Target, a HicB-like antitoxin domain-containing protein from Christensenella: MCKYSYPAVFKKEHTLYIGHFPDLDCPIAFGHSFEDAYEMAEEELLLLLYDREAGHKSIPHPTPAGKIAEEQGNIVLVIMIDTQTVSGP

Starting nanobody (VHH): QVQLVESGGRLVQTGGSLRLSCAASGDLSSVYAYGWFRQAPGKEREFVAAITVGRGSTYYADSVAGRFTISRDNAKNTVALQMNSLKPEDTAIYYCAAFREVDYAAIIAYWGQGTQVTVSS

Backbone model:
Amino acid sequence: MCKYSYPAVFKKEHTLYIGHFPDLDCPIAFGHSFEDAYEMAEEELLLLLYDREAGHKSIPHPTPAGKIAEEQGNIVLVIMIDTQTVSGP
Amino acid sequence: QVQLVESGGRLVQTGGSLRLSCAASGDLSSVYAYGWFRQAPGKEREFVAAITVGRGSTYYADSVAGRFTISRDNAKNTVALQMNSLKPEDTAIYYCAAFREVDYAAIIAYWGQGTQVTVSS
Repeated sequence: MCKYSYPAVFKKEHTLYIGHFPDLDCPIAFGHSFEDAYEMAEEELLLLLYDREAGHKSIPHPTPAGKIAEEQGNIVLVIMIDTQTVSGP
Repeated sequence: QVQLVESGGRLVQTGGSLRLSCAASGDLSSVYAYGWFRQAPGKEREFVAAITVGRGSTYYADSVAGRFTISRDNAKNTVALQMNSLKPEDTAIYYCAAFREVDYAAIIAYWGQGTQVTVSS
């Protein structure tokens, strides 16, 4: 499977936007704007999953976005990536 | 619970250098990033630098990029901020922060008490 969807959670902490994936230990994103943090989150997710595919490692099942409670100030979005895009032309 | 203790803040001259340190303790198992923020008198607290626990990726505010370096010592649970080419505009209380996930993506920020940095002209 080359296409994946994971929920990501974003929060503004003072002048910094922070994003992370509840189902994954490492991928985190930072940005000066929500859009920057979102773009970094997509890149981090893509690289993490590409590496796990290449290494034949287990890939955690995504938590359904509806199970992630909306908290004060948090934004929950589903990010979809395709690991085939890493290979380029 | 996460506890953060900053140290190293002092008076320095414009153009000088200073290294801040932050000791982290408590339940660090779900901390995924550390950062430095600062607050000058009459301004909101603003982001300075962050580092991830996993890959050690770093991110900097535009105003400090190229002058400040954040680093971590995993063995000692310390986070450092090396500050070079200091300017009077860098005068602020510097706060260490830890970002922890609890209960399905609730993001909790923990803060130290802060350390004063004063840059004289």

The site centres on target strands carrying the hydrophobic L16, I18 and F30, with I28 in an adjoining loop. Around them lie the target's polar K11, E13, H14, H20 and H32, plus E44 on a helix. The nanobody covers this surface with all three CDRs and part of its framework. Numbering is sequential along each chain and follows no antibody scheme. All structures and binding effects here are computed, not measured.

## Candidate 1: I108V

Binder I108, in CDR3, makes no steady target contact. If I108V is tested, it is predicted to come out ahead of the starting design, so it becomes the template, the design that further changes build on.

Valine only grazes target E13, but its neighbours shift. Binder F99 gains target L16 and I28, and Y104 replaces A105 against target P22, while I107 loses a backbone hydrogen bond to target K11. The smaller side chain may let CDR3 settle better.

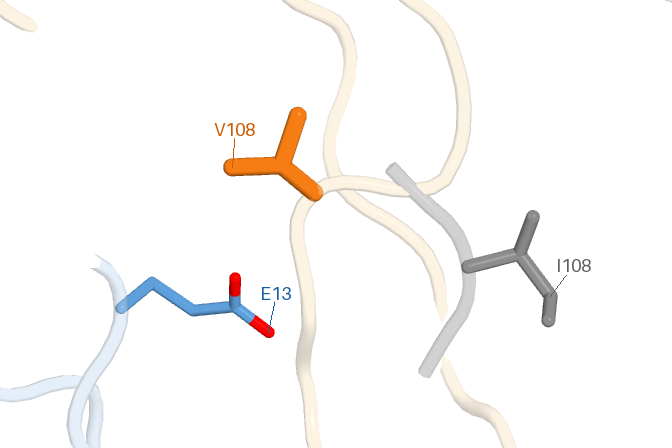
I108V near target E13, with the old binder overlaid on the new pose, the old side chain gray, the new one orange and target residues blue. These views use one predicted model apiece and draw its polar contacts as dashes; the description keeps to bonds found in a majority of the models.

## Candidate 2: T52S

In CDR2, T52 rests against target I28. Predicted affinity improves with T52S, and the template takes the change.

Serine lacks threonine's methyl group and hardly reaches I28. No new contact explains the gain.

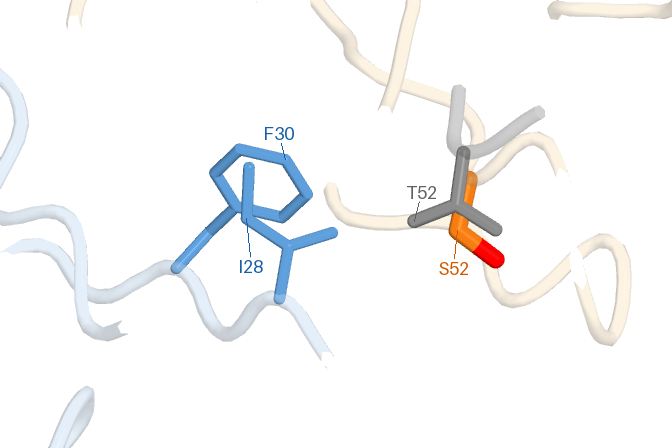
T52S beside target I28 and F30.

## Candidate 3: I107H

CDR3's I107 lies against target K11 and E13. Given I107H, the binder is expected to bind worse, so isoleucine stays.

Histidine keeps both partners and adds a hydrogen bond to E13. Over in CDR2, however, S57 loses its hydrogen bond to target E44 and R55 leaves target L47. Accommodating the ring may shift the whole binder.

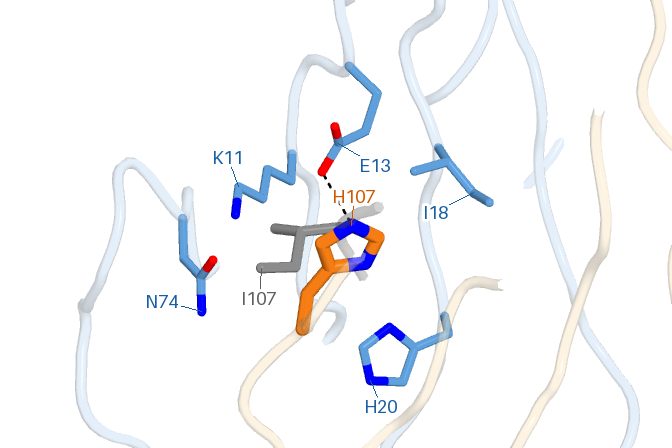
I107H among target K11, E13, I18 and H20, with the old binder overlaid on the new pose.

## Candidate 4: D103G

D103, in CDR3, only brushes target Q72 and N74. The computed verdict on D103G is unchanged binding, and the template is kept as it is.

Glycine has no steady partner, which suggests that the aspartate contributes little.

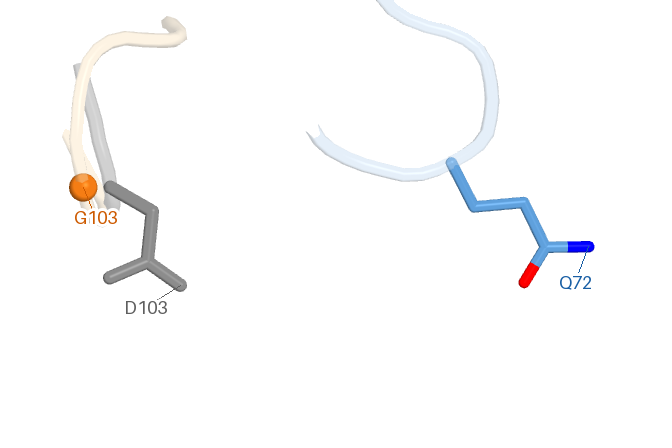
D103G near target Q72.

## Candidate 5: F99E

CDR3's F99 covers target L16, I18, I28 and F30. F99E is predicted to leave the binder holding on far less tightly, and it is dropped.

No reliable pose emerges, so there are no new contacts to read. The likely problem is that a carboxylate replaces an aromatic ring over a hydrophobic patch, where burying a charge is costly.

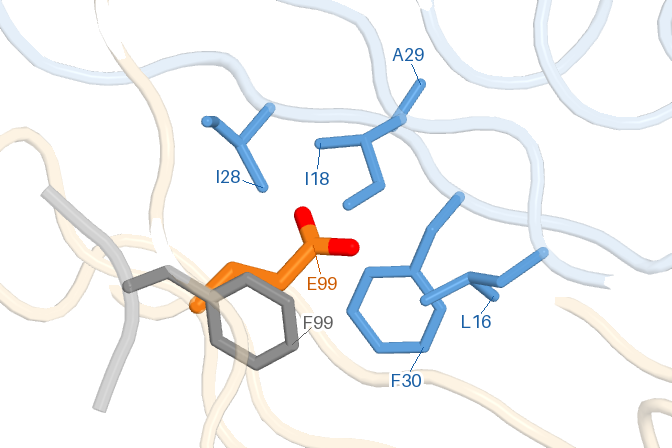
F99E with target L16, I18, I28 and F30.

## Candidate 6: S52L/E101S/I107Q

CDR2's S52 grazes target I28. In CDR3, E101 hydrogen-bonds to target H20 and I107 leans on target K11 and E13. This combination is predicted to finish far behind the template and is set aside.

The complex cannot be placed with confidence. Crowding at position 52 and loss of the H20 bond are plausible causes, but the changes cannot be separated.

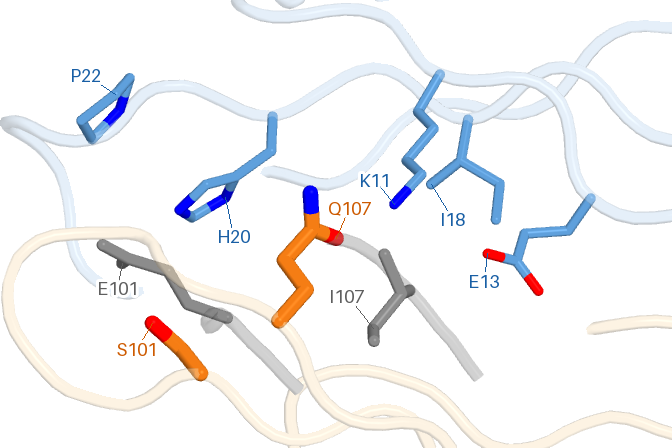
I107Q and E101S overlaid on the earlier pose, near target K11, E13, H20 and P22.

## Candidate 7: Y32L/D103G/Y104K

CDR1's Y32 touches target H20 and D25, bonding to the D25 backbone. In CDR3, D103 skims target Q72 and N74, while Y104 contacts target P22, I68, E71 and Q72, with a hydrogen bond to E71. Modelled affinity is improved, and all three changes enter the template.

L32 sits against target H20 and I28, G103 has no steady contact, and K104 keeps target P22 and I68. Leucine may suit the hydrophobic patch, and lysine's long aliphatic stem can stand in for some ring packing. D103G was neutral alone, which points toward the other two without singling out either.

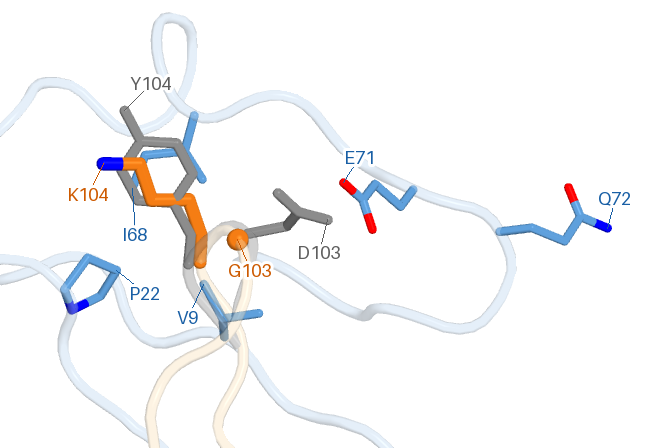
Y104K and D103G with target P22, I68, E71 and Q72.

## Candidate 8: Y59P/E101L/V108K

CDR2's Y59 spans target L16, F30, G31 and H32, hydrogen-bonding to both the backbone and side chain of H32. In CDR3, E101 bonds to target H20, and the V108 backbone now bonds to target E13. With these changes the binder is expected to bind far worse, so none is kept.

P59 retains only F30, L101 scarcely meets H20, and K108 has no steady partner. All three positions lose hydrogen bonds, so the damage may be shared.

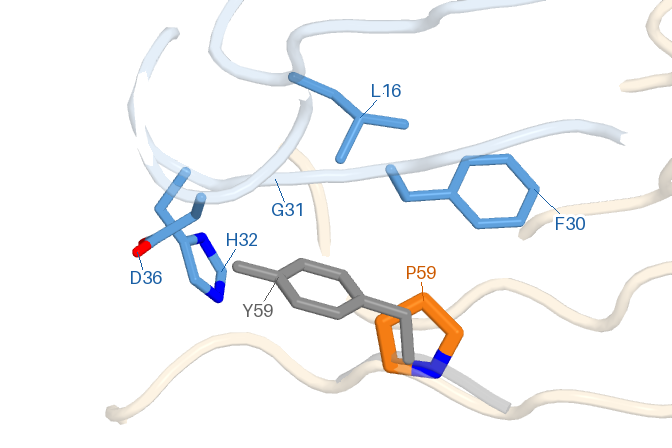
Y59P with target L16, F30, G31 and H32.

## Candidate 9: E101D

Binder E101 both leans on and hydrogen-bonds to target H20. The predicted verdict on E101D is reduced binding, so glutamate stays.

Aspartate makes no steady contact, and nearby K104 and A105 lose target P22 and K11 respectively. The charge is the same, so the missing methylene, and the reach it gives, probably matters.

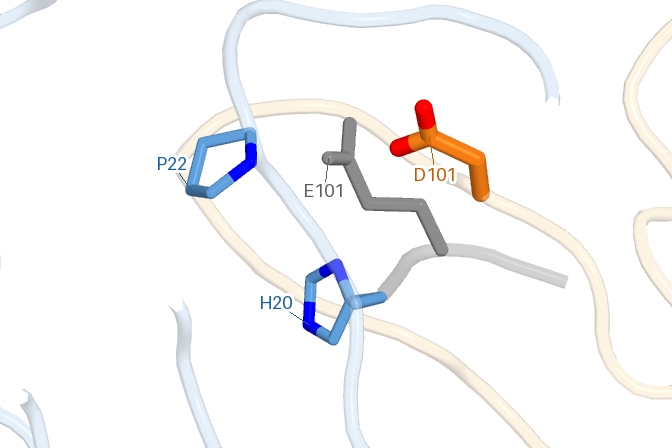
E101D near target H20 and P22.

## Candidate 10: E101G

This change removes the same H20-bonding side chain from CDR3 altogether. E101G is modelled as binding less tightly and is not adopted.

Glycine only grazes target H20, and binder L32 loses that residue too. Together with the aspartate result, this suggests that position 101 needs enough length to make the bond.

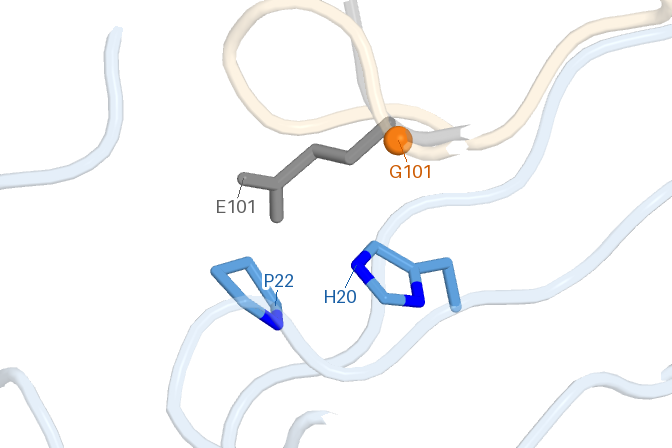
E101G near target H20 and P22.

## Candidate 11: I107T

Binder I107 still rests on target K11 and E13. If tested, I107T is expected to come out level with the template, which keeps isoleucine.

Threonine hydrogen-bonds to both residues and stays packed against K11. Unlike histidine, it preserves the beta-branched shape, and its polar bonds may offset the lost packing.

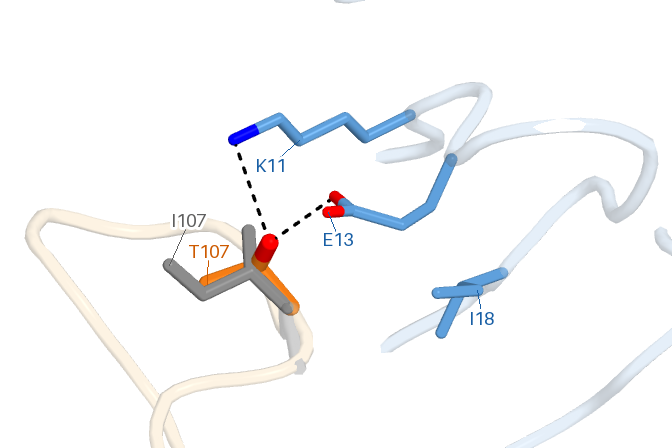
I107T with target K11, E13 and I18.

## Candidate 12: V108T

CDR3's V108 meets target E13 through a backbone hydrogen bond. Predicted affinity is compromised by V108T, so valine remains.

Threonine loses that bond, and binder F99 loses target L16 and I28, the contacts it gained with I108V. Since threonine and valine are similar in size, the loop seems to prefer a side chain here that is nonpolar as well as small.

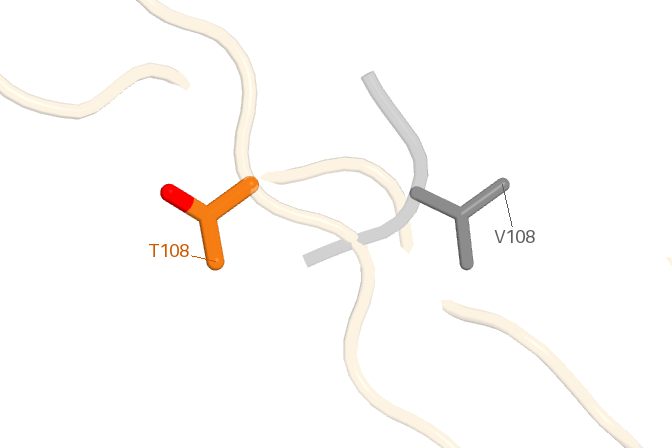
V108T, with the old binder overlaid on the new pose and no target residue close enough to draw.

## Candidate 13: G54R

G54, in CDR2, lightly touches target C26. Given G54R, the binder is predicted to bind no differently, and glycine stays.

Arginine packs against C26 but brings its positive charge near target K57. The two effects may cancel.

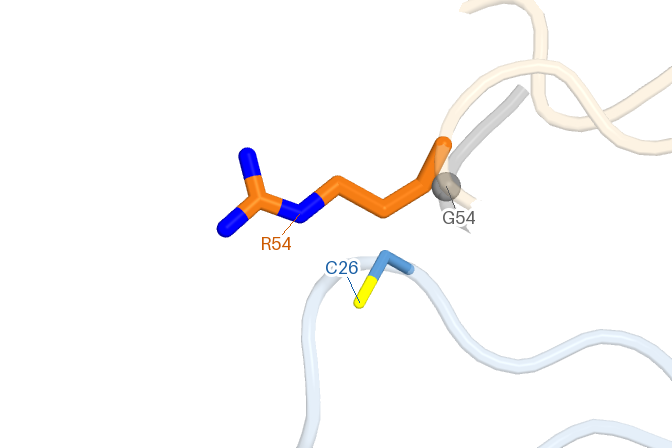
G54R beside target C26.

## Candidate 14: L32P

CDR1's L32 contacts target H20 and I28. The computed verdict on L32P is greatly reduced binding, and the template keeps leucine.

Proline holds I28 but loses H20. That seems too little to explain so large a drop, so proline's constrained backbone may also distort CDR1.

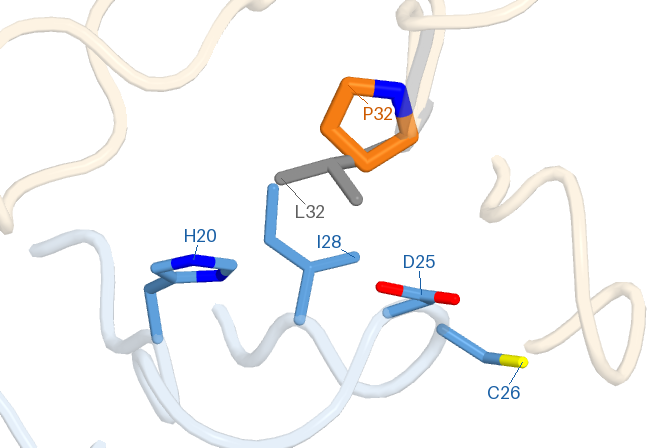
L32P with target H20, D25, C26 and I28.

## Candidate 15: A50I/G54V/R55H

Within CDR2, A50 sits on target F30, G54 brushes target C26, and R55 forms a salt bridge with target E44 while lying against target L47. Together, the changes are predicted to leave binding much weaker, and they are discarded.

I50 still meets F30, V54 has no steady contact, and H55 offers just a hydrogen bond to E44. Binder A33 and F99 both lose target F30. The missing salt bridge and crowding by isoleucine could each contribute.

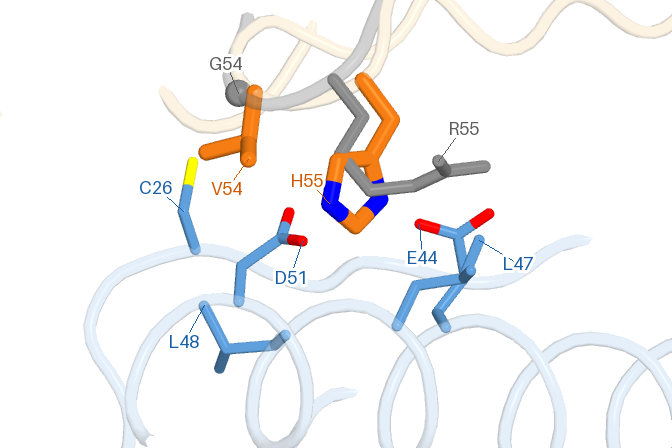
R55H and G54V with target C26, E44 and L47.

## Candidate 16: A33D/G54S/Y59H

CDR1's A33 lies on target I28 and F30. In CDR2, G54 skims target C26, while Y59 covers target L16, F30 and G31 and bonds to target H32. This candidate is expected to fall far behind the template, which stands.

D33 keeps only I28, and S54 makes only glancing contacts. H59 touches target F30 and M40 without the H32 bonds, and binder R55 loses its packing against target E44 and L47. A charge beside the hydrophobic patch and the loss of tyrosine are both suspects, though neither is isolated.

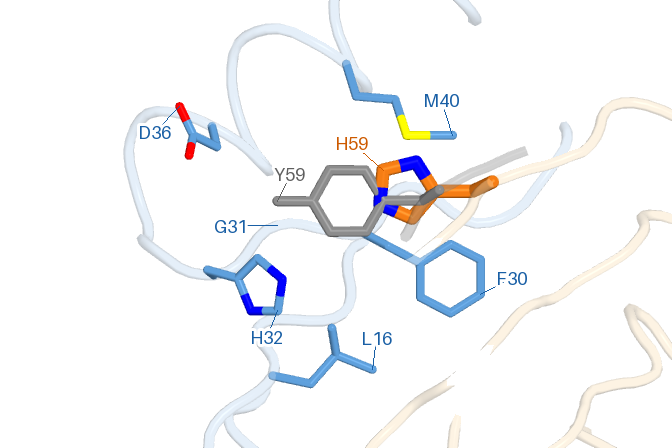
Y59H with target L16, F30, H32 and M40.

## What this target wants

The best design is Y32L/T52S/D103G/Y104K/I108V, predicted to bind far better than the start through a confidently modelled interface.

Its sequence: QVQLVESGGRLVQTGGSLRLSCAASGDLSSVLAYGWFRQAPGKEREFVAAISVGRGSTYYADSVAGRFTISRDNAKNTVALQMNSLKPEDTAIYYCAAFREVGKAAIVAYWGQGTQVTVSS

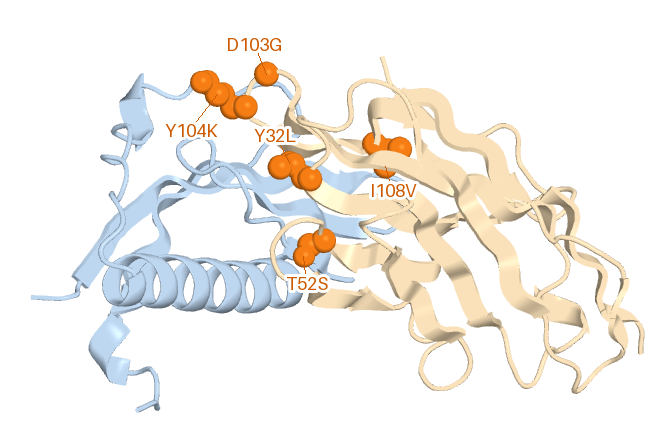
The final complex, with the target pale blue, the binder pale orange and side chains that differ from the start as orange spheres.

The predictions favor a nonpolar centre over target L16, I18, I28 and F30. The binder supplies it with aromatic F99, supported by L32, framework F47 and the small A33 and A50. Around that centre, they favor polar side chains with reach: Y59 for target H32, E101 for target H20 and R55 for target E44. The case for A33, A50, R55 and Y59 rests on contacts and combined changes, and that for F47 on contacts alone.

Of the residues tried, serine does best at binder position 52 and valine at 108, while 107 accepts isoleucine or threonine. Positions 54 and 103 each tolerate the single change tried. The predictions argue against a negative charge on the hydrophobic patch, proline at 32, histidine at 107 and a shortened side chain at 101.